Mutating an antibody Fv against the ribonuclease P protein component

The target was the protein component of ribonuclease P from Pseudomonadota, part of the enzyme that trims precursor tRNAs. The site combined its N-terminal segment with neighbouring strands and loops, where a hydrophobic patch lay among many basic side chains and a short acidic stretch.

Target sequence: MVISKKIYHSSYSSIFFDDDSPDLKLKIVVKKKDYSLAVQRNKIKRWIREIFNKNLLNNGYVVVVRSGFLETGFKNISSDFQTALDNFVKGR

Starting Fv: VH: QVQLVESGGGVVQPGRSLRLSCAASGFTSSKNDAHWVRQAPGKGLEWVALISYDGSNKYYADSVKGRFTISRDNSKNTVYLQVNTLRAEDTALYYCARTLYYVKDDEFWYDMYWGQGTLVTVSS VL: QSVLTQPPSVSAAPGQMVTISCSGSSSKIGNYIFSWYQHLPGTAPKLLIYDNDNRPSGIPDRFSGSKSGTSVTLGITGLQTGDEADYYCGTWGPKKDIRVFGGGTKLTVL

Structure prediction before any mutation:
């Protein structure tokens, strides 16, 4: 699945929109090499779903998580994601 | 397999123009961003320009802003760099690169493909 | 937008390990995403590391990248004579549309 519409790109995460499959559910990619514990990966997914649910967004988005995500903290991530998502939605 | 072929380089006088081309084959998707990167003799790599996969976003290094124009024709799988008002410092080997993001087996990947370069020589 | 600084050269014997550093002139380097490139004489550049520490398909695991705060490093183990090349760090600033390369490091395998 090739993803092309880049919404957000930082040291700890990226957000894409899949123009080819805009109706597919939100996809969250967290590598085991970055977060080996399932509880960590589940926590990350819970944080991302919370941010997207708050914005009434789900389908078509792909979120890639890198090391440093949890250390950045929910408050900072939520702010960064919100700015990027607002800009993308307005430009649609 | 993916192949990129640059063309359009040559020897030209200062102030003249060239149009560089980057033809691509072997891509399964046109959803690749394209870059021009140059290397002057005895120097390192310098990023020159970027065009998004759909052509909606174009970005330039300050050293070429206003003189160079990047464009693409996705029906021909080709990216162009129009290089105008050439200066001696524009002498370089010009590489084209294409980048893809994709998800496969729940893993995120980034591929980057490069051409062999096309030489531009600006000589008085 | 920060100028990226690399050592001009490094050397080591075959089979040994070498590291190549990359640093920005700004304390904001912690917000950047780094890539590493190999440029063998007479060939096109090749991506070795993307997103700080990921290898593209086909890059052997003796190449590694790391980023810890302001410390950005390419590691190469089991050095081979074919590793003799120029190595560049590159970055994506906070804006995804901006690219900068380091000045390059020449690796000599003695």

All structures and outcomes here were computed, so they are predictions of binding and not measurements. Numbering is sequential along each chain and follows no antibody scheme. Binder residues are marked heavy or light, and all others belong to the target.

In the starting model, CDR-H3 paired with the backbone of target M1 and I3 and covered F16, V29 and V64. The other heavy loops reached target V2, S4, K5, K6, D19 and D20. The light chain met target H9 to S11, K33 and R66. This design was the first baseline, and each candidate was built on and compared with the baseline then current.

Candidate 1 was heavy Y101K, in CDR-H3. The tyrosine had rested against target I3, K6 and F16, with a main-chain hydrogen bond to I3. This variant's predicted binding was far weaker than the baseline's, and it was dropped. The complex could not be modelled with confidence, so its contacts were unknown. Lysine probably suited the spot poorly because it removed a ring from a hydrophobic patch and put a positive charge beside target K6.

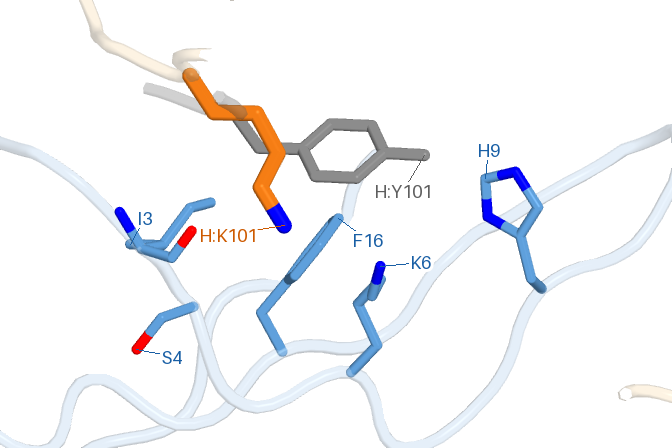
Heavy Y101K laid onto the earlier design's pose, with the old side chain in gray, the new one in orange and target I3, S4, K6, H9 and F16 in blue. Each close-up shows one of several predicted models, with close polar atoms joined by dashes; the discussion ignores those that don't recur across predictions.

Candidate 2 was light W92E, in CDR-L3, where the tryptophan had lain against target H9. For this mutation, predicted binding was higher, and it entered the baseline. The glutamate kept the H9 contact and formed a salt bridge with target K6, which also gained a hydrogen bond from heavy Y101. An acid plausibly helped by offsetting the repulsion between target K6 and nearby light R99.

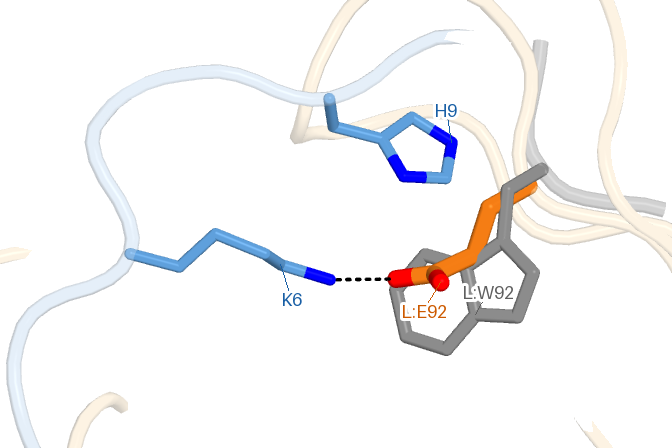
Light W92E with target K6 and H9.

Candidate 3 was heavy L100G/light Y32S. The CDR-H3 leucine had only grazed target V2, as the CDR-L1 tyrosine had S11. The Fv carrying this pair roughly matched the baseline in modelled binding, and neither mutation was kept. The glycine made no lasting contact, and the serine stayed at the edge of S11. Light E92 lost its contacts with target K6 and H9, and heavy D106 its salt bridge to K27. Meanwhile CDR-H3 gained packing against target I3 and backbone hydrogen bonds to K27 and K31, so gains and losses may have cancelled.

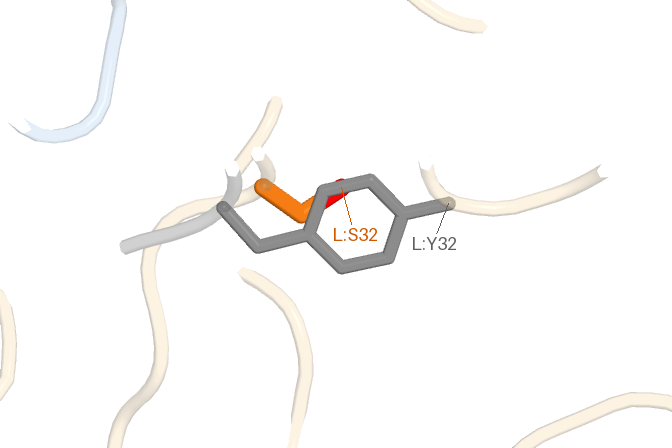
Light Y32S, with no target residue near enough to be drawn.

Candidate 4 was heavy Y102N/light N31R. The CDR-H3 tyrosine had leaned on target V2, and the CDR-L1 asparagine had shared a main-chain hydrogen bond with S11. Binding of this variant was predicted to be on par with the baseline, which stood. The arginine kept that bond and added a salt bridge to target D80, while the new asparagine only brushed M1 and V2. Heavy V103 moved its packing from target M1 to I3. The new charge pair may have balanced the lost ring contact, or neither may have mattered much.

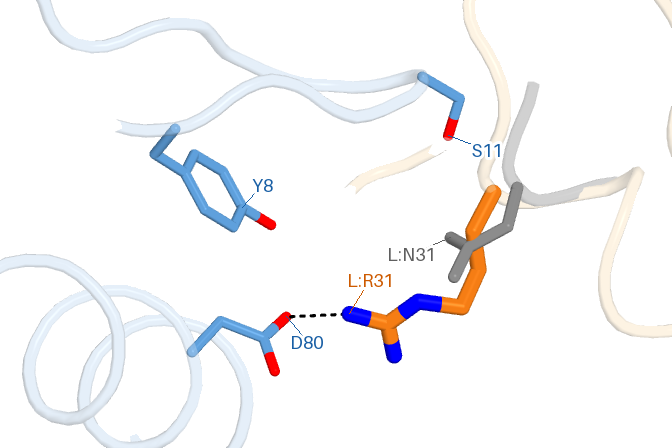
Light N31R with target Y8, S11 and D80.

Candidate 5 was heavy F108Y/light P94F. The CDR-H3 phenylalanine had sat against target I3, F16 and V64, while the CDR-L3 proline had scarcely reached H9. For this pair, computed binding was higher, and both mutations were carried forward. Heavy Y108 lay against target V29, K31 and V64 and made a backbone hydrogen bond with K31. Light F94 covered target K6 and I7. Elsewhere, heavy Y101 exchanged its hydrogen bond to target K6 for packing against H9, heavy V103 reached I3, and target K27 traded its salt bridge with heavy D106 for a backbone hydrogen bond with heavy D105. Light R99 also no longer sat close to the like charge of target K6. Either new ring could have improved the fit, and their contributions could not be separated.

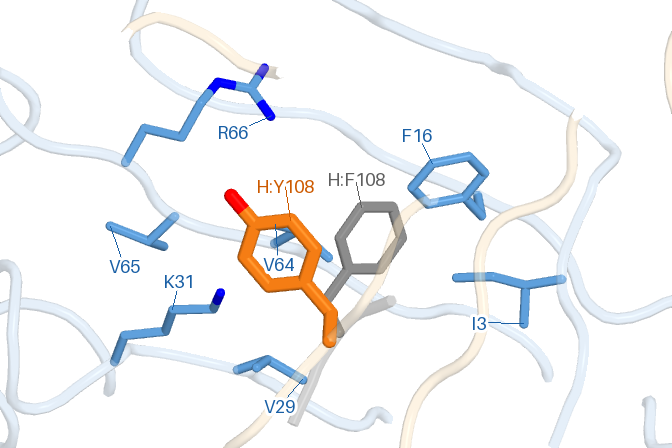
Heavy F108Y with target I3, F16, V29, K31 and V64.

Candidate 6 was light I33W, in CDR-L1, where the isoleucine had touched target H9 and S10. The Fv carrying it was predicted to underperform the baseline by a wide margin, and it was set aside. The tryptophan contacted target H9, S13 and R66 and hydrogen-bonded to the S11 backbone. Light D51 lost its packing and salt bridge with target R66 and made a backbone hydrogen bond instead, while R66 paired with light D53. Heavy Y101 also left target H9. The bulky indole probably crowded this region and disturbed a better arrangement around R66.

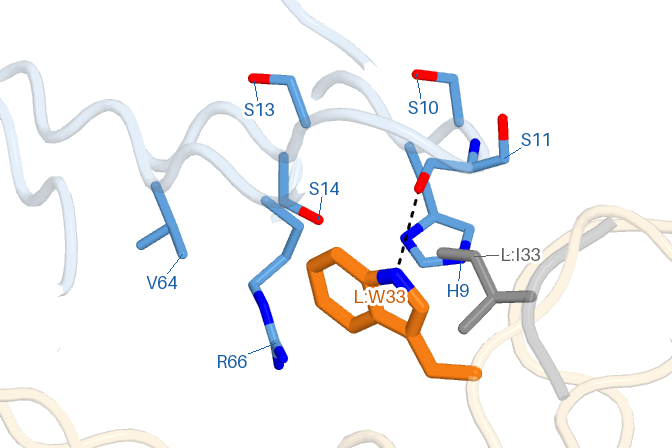
Light I33W with target H9, S10, S11, S13 and R66.

Candidate 7 was heavy S56N, in CDR-H2, where the serine had made only glancing contact with target K5. This variant's expected binding was level with that of the baseline, so the serine stayed. The asparagine found no steady partner, which suggested a position at the margin of the interface.

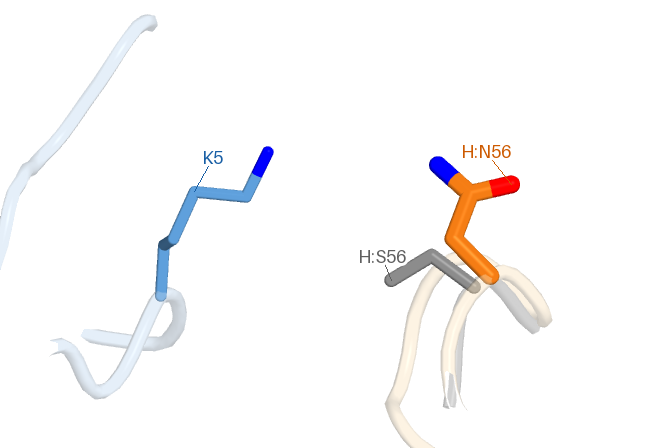
Heavy S56N with target K5.

Candidate 8 was heavy Y102F, removing the hydroxyl from the ring that lay on target V2. For this mutation, predicted binding held steady, and the baseline was unchanged. The phenylalanine still covered V2, although heavy Y101 lost its contact with target H9. The hydroxyl seemed dispensable, and the earlier asparagine hinted that the ring might be too, though that mutation had not been tested alone.

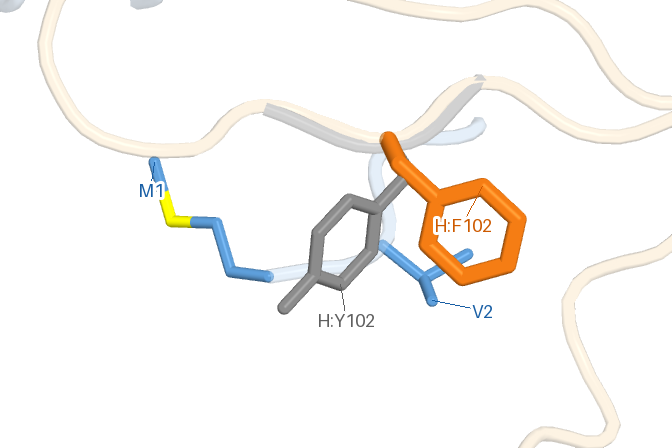
Heavy Y102F with target M1 and V2.

Candidate 9 was light F94Y, adding a hydroxyl to the ring that covered target K6 and I7. The Fv carrying it about equalled the baseline in computed binding and was not adopted. The tyrosine lay against target Y8 and H9 instead, and light R99 was again close to K6. This stretch of the target appeared to accept an aromatic ring in more than one placement.

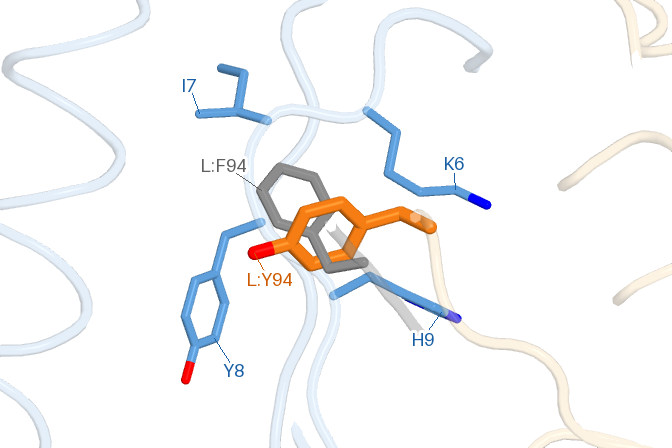
Light F94Y with target K6, I7, Y8 and H9.

Candidate 10 was heavy Y53R, in CDR-H2. The tyrosine had lain along target S4 and K5 and hydrogen-bonded to D19. This variant's modelled binding was weaker than the baseline's, so the tyrosine was retained. The arginine kept only the S4 contact and formed no salt bridge with D19. Tyrosine probably fitted better because it offered both a flat surface and a hydroxyl without bringing positive charge toward target K5.

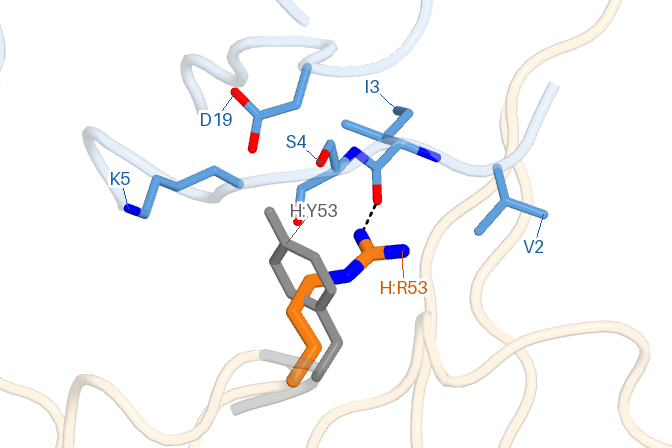
Heavy Y53R with target S4, K5 and D19.

Candidate 11 was light N54L, in CDR-L2, where the asparagine had hydrogen-bonded to target K33. For this mutation, predicted binding was much lower, and it was discarded. The leucine merely skimmed target K31 and K33. Heavy Y101 also lost target H9, and light R99 came close to K6. Leucine is near asparagine in size but its side chain cannot accept a hydrogen bond, so the lysines likely needed a polar partner here.

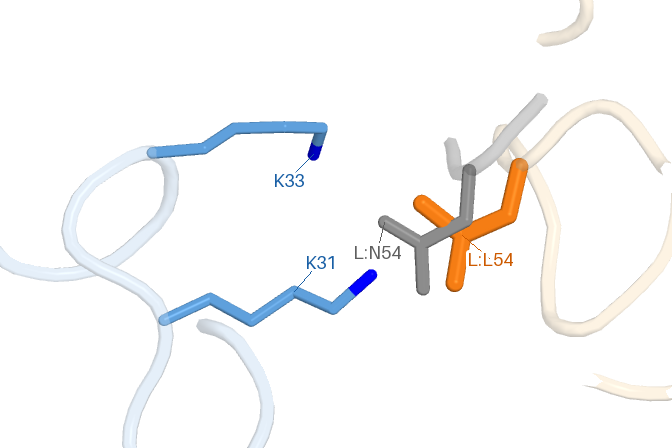
Light N54L with target K31 and K33.

Candidate 12 was heavy K31F/heavy E107Q. The CDR-H1 lysine had formed salt bridges with target D18 and D20, touched V2 and S4, and hydrogen-bonded to the V2 backbone. The CDR-H3 glutamate had only brushed target V29 and K31. The Fv carrying both fell short of the baseline in predicted binding and was not kept. Neither new side chain held a steady contact, and the pose shifted. Heavy Y53 lost target S4 and D19, and heavy D54 lost its salt bridge to K5, although CDR-H3 gained contacts with K6, K27 and V62. Losing the lysine's hold on the acidic loop seemed the likelier cause, but neither mutation was tested alone.

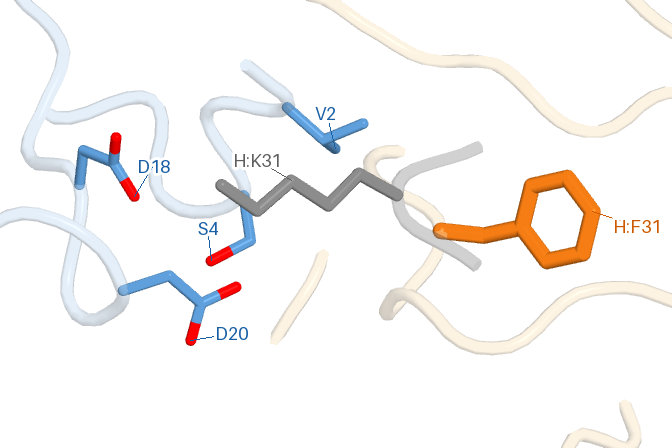
Heavy K31F with target V2, S4, D18 and D20.

Candidate 13 was heavy Y101T/light N54D. The tyrosine had contacted target I3, H9 and F16 and paired with the I3 backbone, and the asparagine had hydrogen-bonded to K33. This variant's computed binding was weaker than that of the baseline, which stayed in place. The threonine kept the backbone bond and the I3 and F16 contacts but missed H9, while the aspartate formed salt bridges with target K31 and K33. Heavy Y108 gained target F16, but heavy L100 and heavy V103 came away from V2 and I3, respectively. Looser packing around the target's N-terminus may have outweighed the new salt bridges, though a cost from the aspartate could not be excluded.

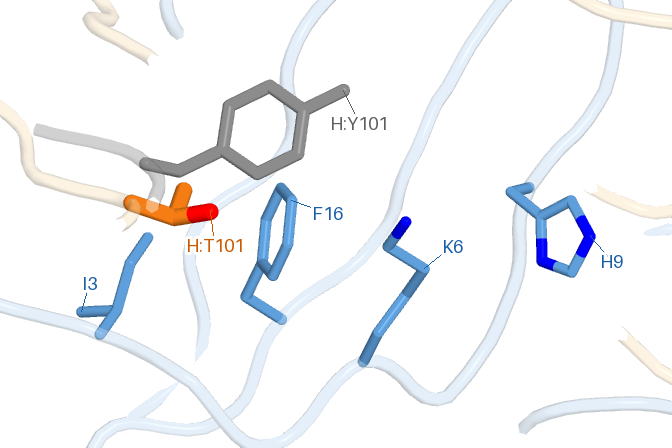
Heavy Y101T with target I3, K6, H9 and F16.

Candidate 14 was light I33P, again replacing the isoleucine beside target H9 and S10. For this mutation, modelled binding was higher, and it joined the baseline. The proline fitted against target H9, S10 and S11, while heavy Y101 lost its H9 contact. A compact ring that restricts the backbone may have settled CDR-L1 against the target without the crowding suspected for tryptophan.

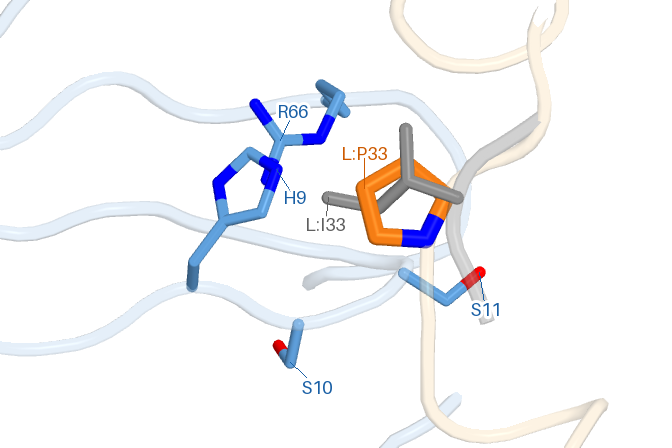
Light I33P with target H9, S10, S11 and R66.

Candidate 15 was heavy S29N, in CDR-H1, where the serine had rested against target V2. The Fv carrying it was predicted to match the baseline, and the mutation was left out. The asparagine hardly reached V2, so that contact probably contributed little.

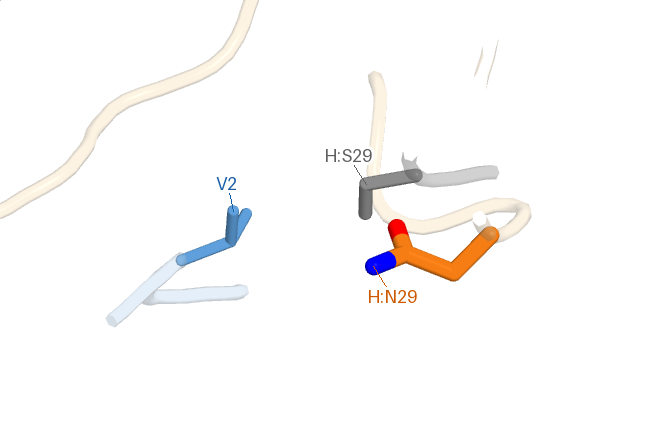
Heavy S29N with target V2.

Candidate 16 was heavy Y108W/light Y50L. Heavy Y108 had lain against target V29, K31 and V64, with a backbone hydrogen bond to K31. Light Y50, a framework residue, had just grazed target K31. This variant's predicted binding was weaker than the baseline's, and it was rejected. The tryptophan sat on target F16 and V64, and the leucine made no stable contact. Heavy E107 lost its packing and salt bridge with target K31, and heavy L100 lost V2, while new contacts formed with K6, H9 and K27. Releasing target K31 was a plausible cause, and either mutation could have contributed.

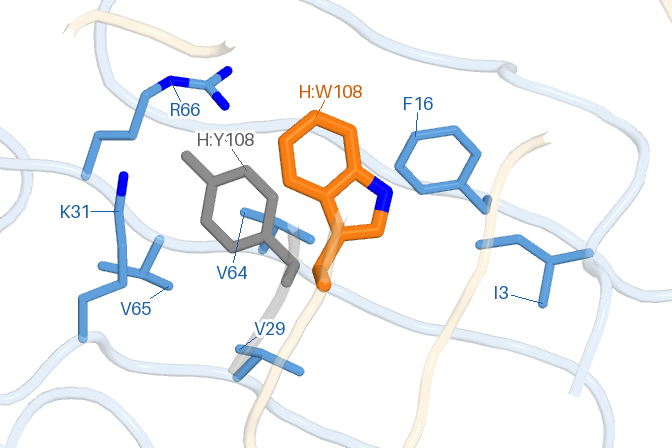
Heavy Y108W with target F16, V29, K31 and V64.

The best design overall was candidate 14, which carried heavy F108Y/light I33P/light W92E/light P94F. Its predicted binding was far stronger than that of the starting Fv, and its interface was modelled with moderate confidence.

Final Fv: VH: QVQLVESGGGVVQPGRSLRLSCAASGFTSSKNDAHWVRQAPGKGLEWVALISYDGSNKYYADSVKGRFTISRDNSKNTVYLQVNTLRAEDTALYYCARTLYYVKDDEYWYDMYWGQGTLVTVSS VL: QSVLTQPPSVSAAPGQMVTISCSGSSSKIGNYPFSWYQHLPGTAPKLLIYDNDNRPSGIPDRFSGSKSGTSVTLGITGLQTGDEADYYCGTEGFKKDIRVFGGGTKLTVL

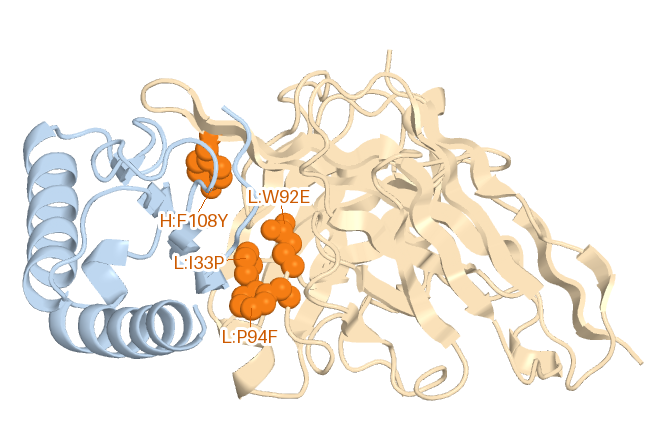
The whole final complex, with the target in pale blue, the binder in pale orange and the side chains that differ from the start as orange spheres.

Overall, the predictions favored a CDR-H3 that paired with the target's N-terminal backbone through heavy Y101 and heavy V103 and covered the hydrophobic patch. Tyrosine was preferred at heavy 101, over target I3 and F16. Tyrosine at heavy 108, against target V29, K31 and V64, was favored jointly with an aromatic ring at light 94, where phenylalanine and tyrosine served about equally. Light 33 did best with a compact proline against target H9 to S11.

Around that core, the predictions favored polar and complementary charged side chains: lysine at heavy 31 facing target D18 and D20, tyrosine at heavy 53 reaching D19, asparagine at light 54 beside target K31 and K33, and an undisturbed pairing of light D51 with R66. Glutamate was preferred to tryptophan at light 92, although in the final model it made a backbone hydrogen bond with target H9 in place of its earlier K6 salt bridge. Heavy 29, 56 and 102 tolerated the mutations tried but gained nothing. The changes to avoid were positive charge at heavy 101 or heavy 53, a bulky ring at light 33 and a hydrophobic side chain at light 54. Added salt bridges did not by themselves ensure better predicted binding when packing was lost elsewhere.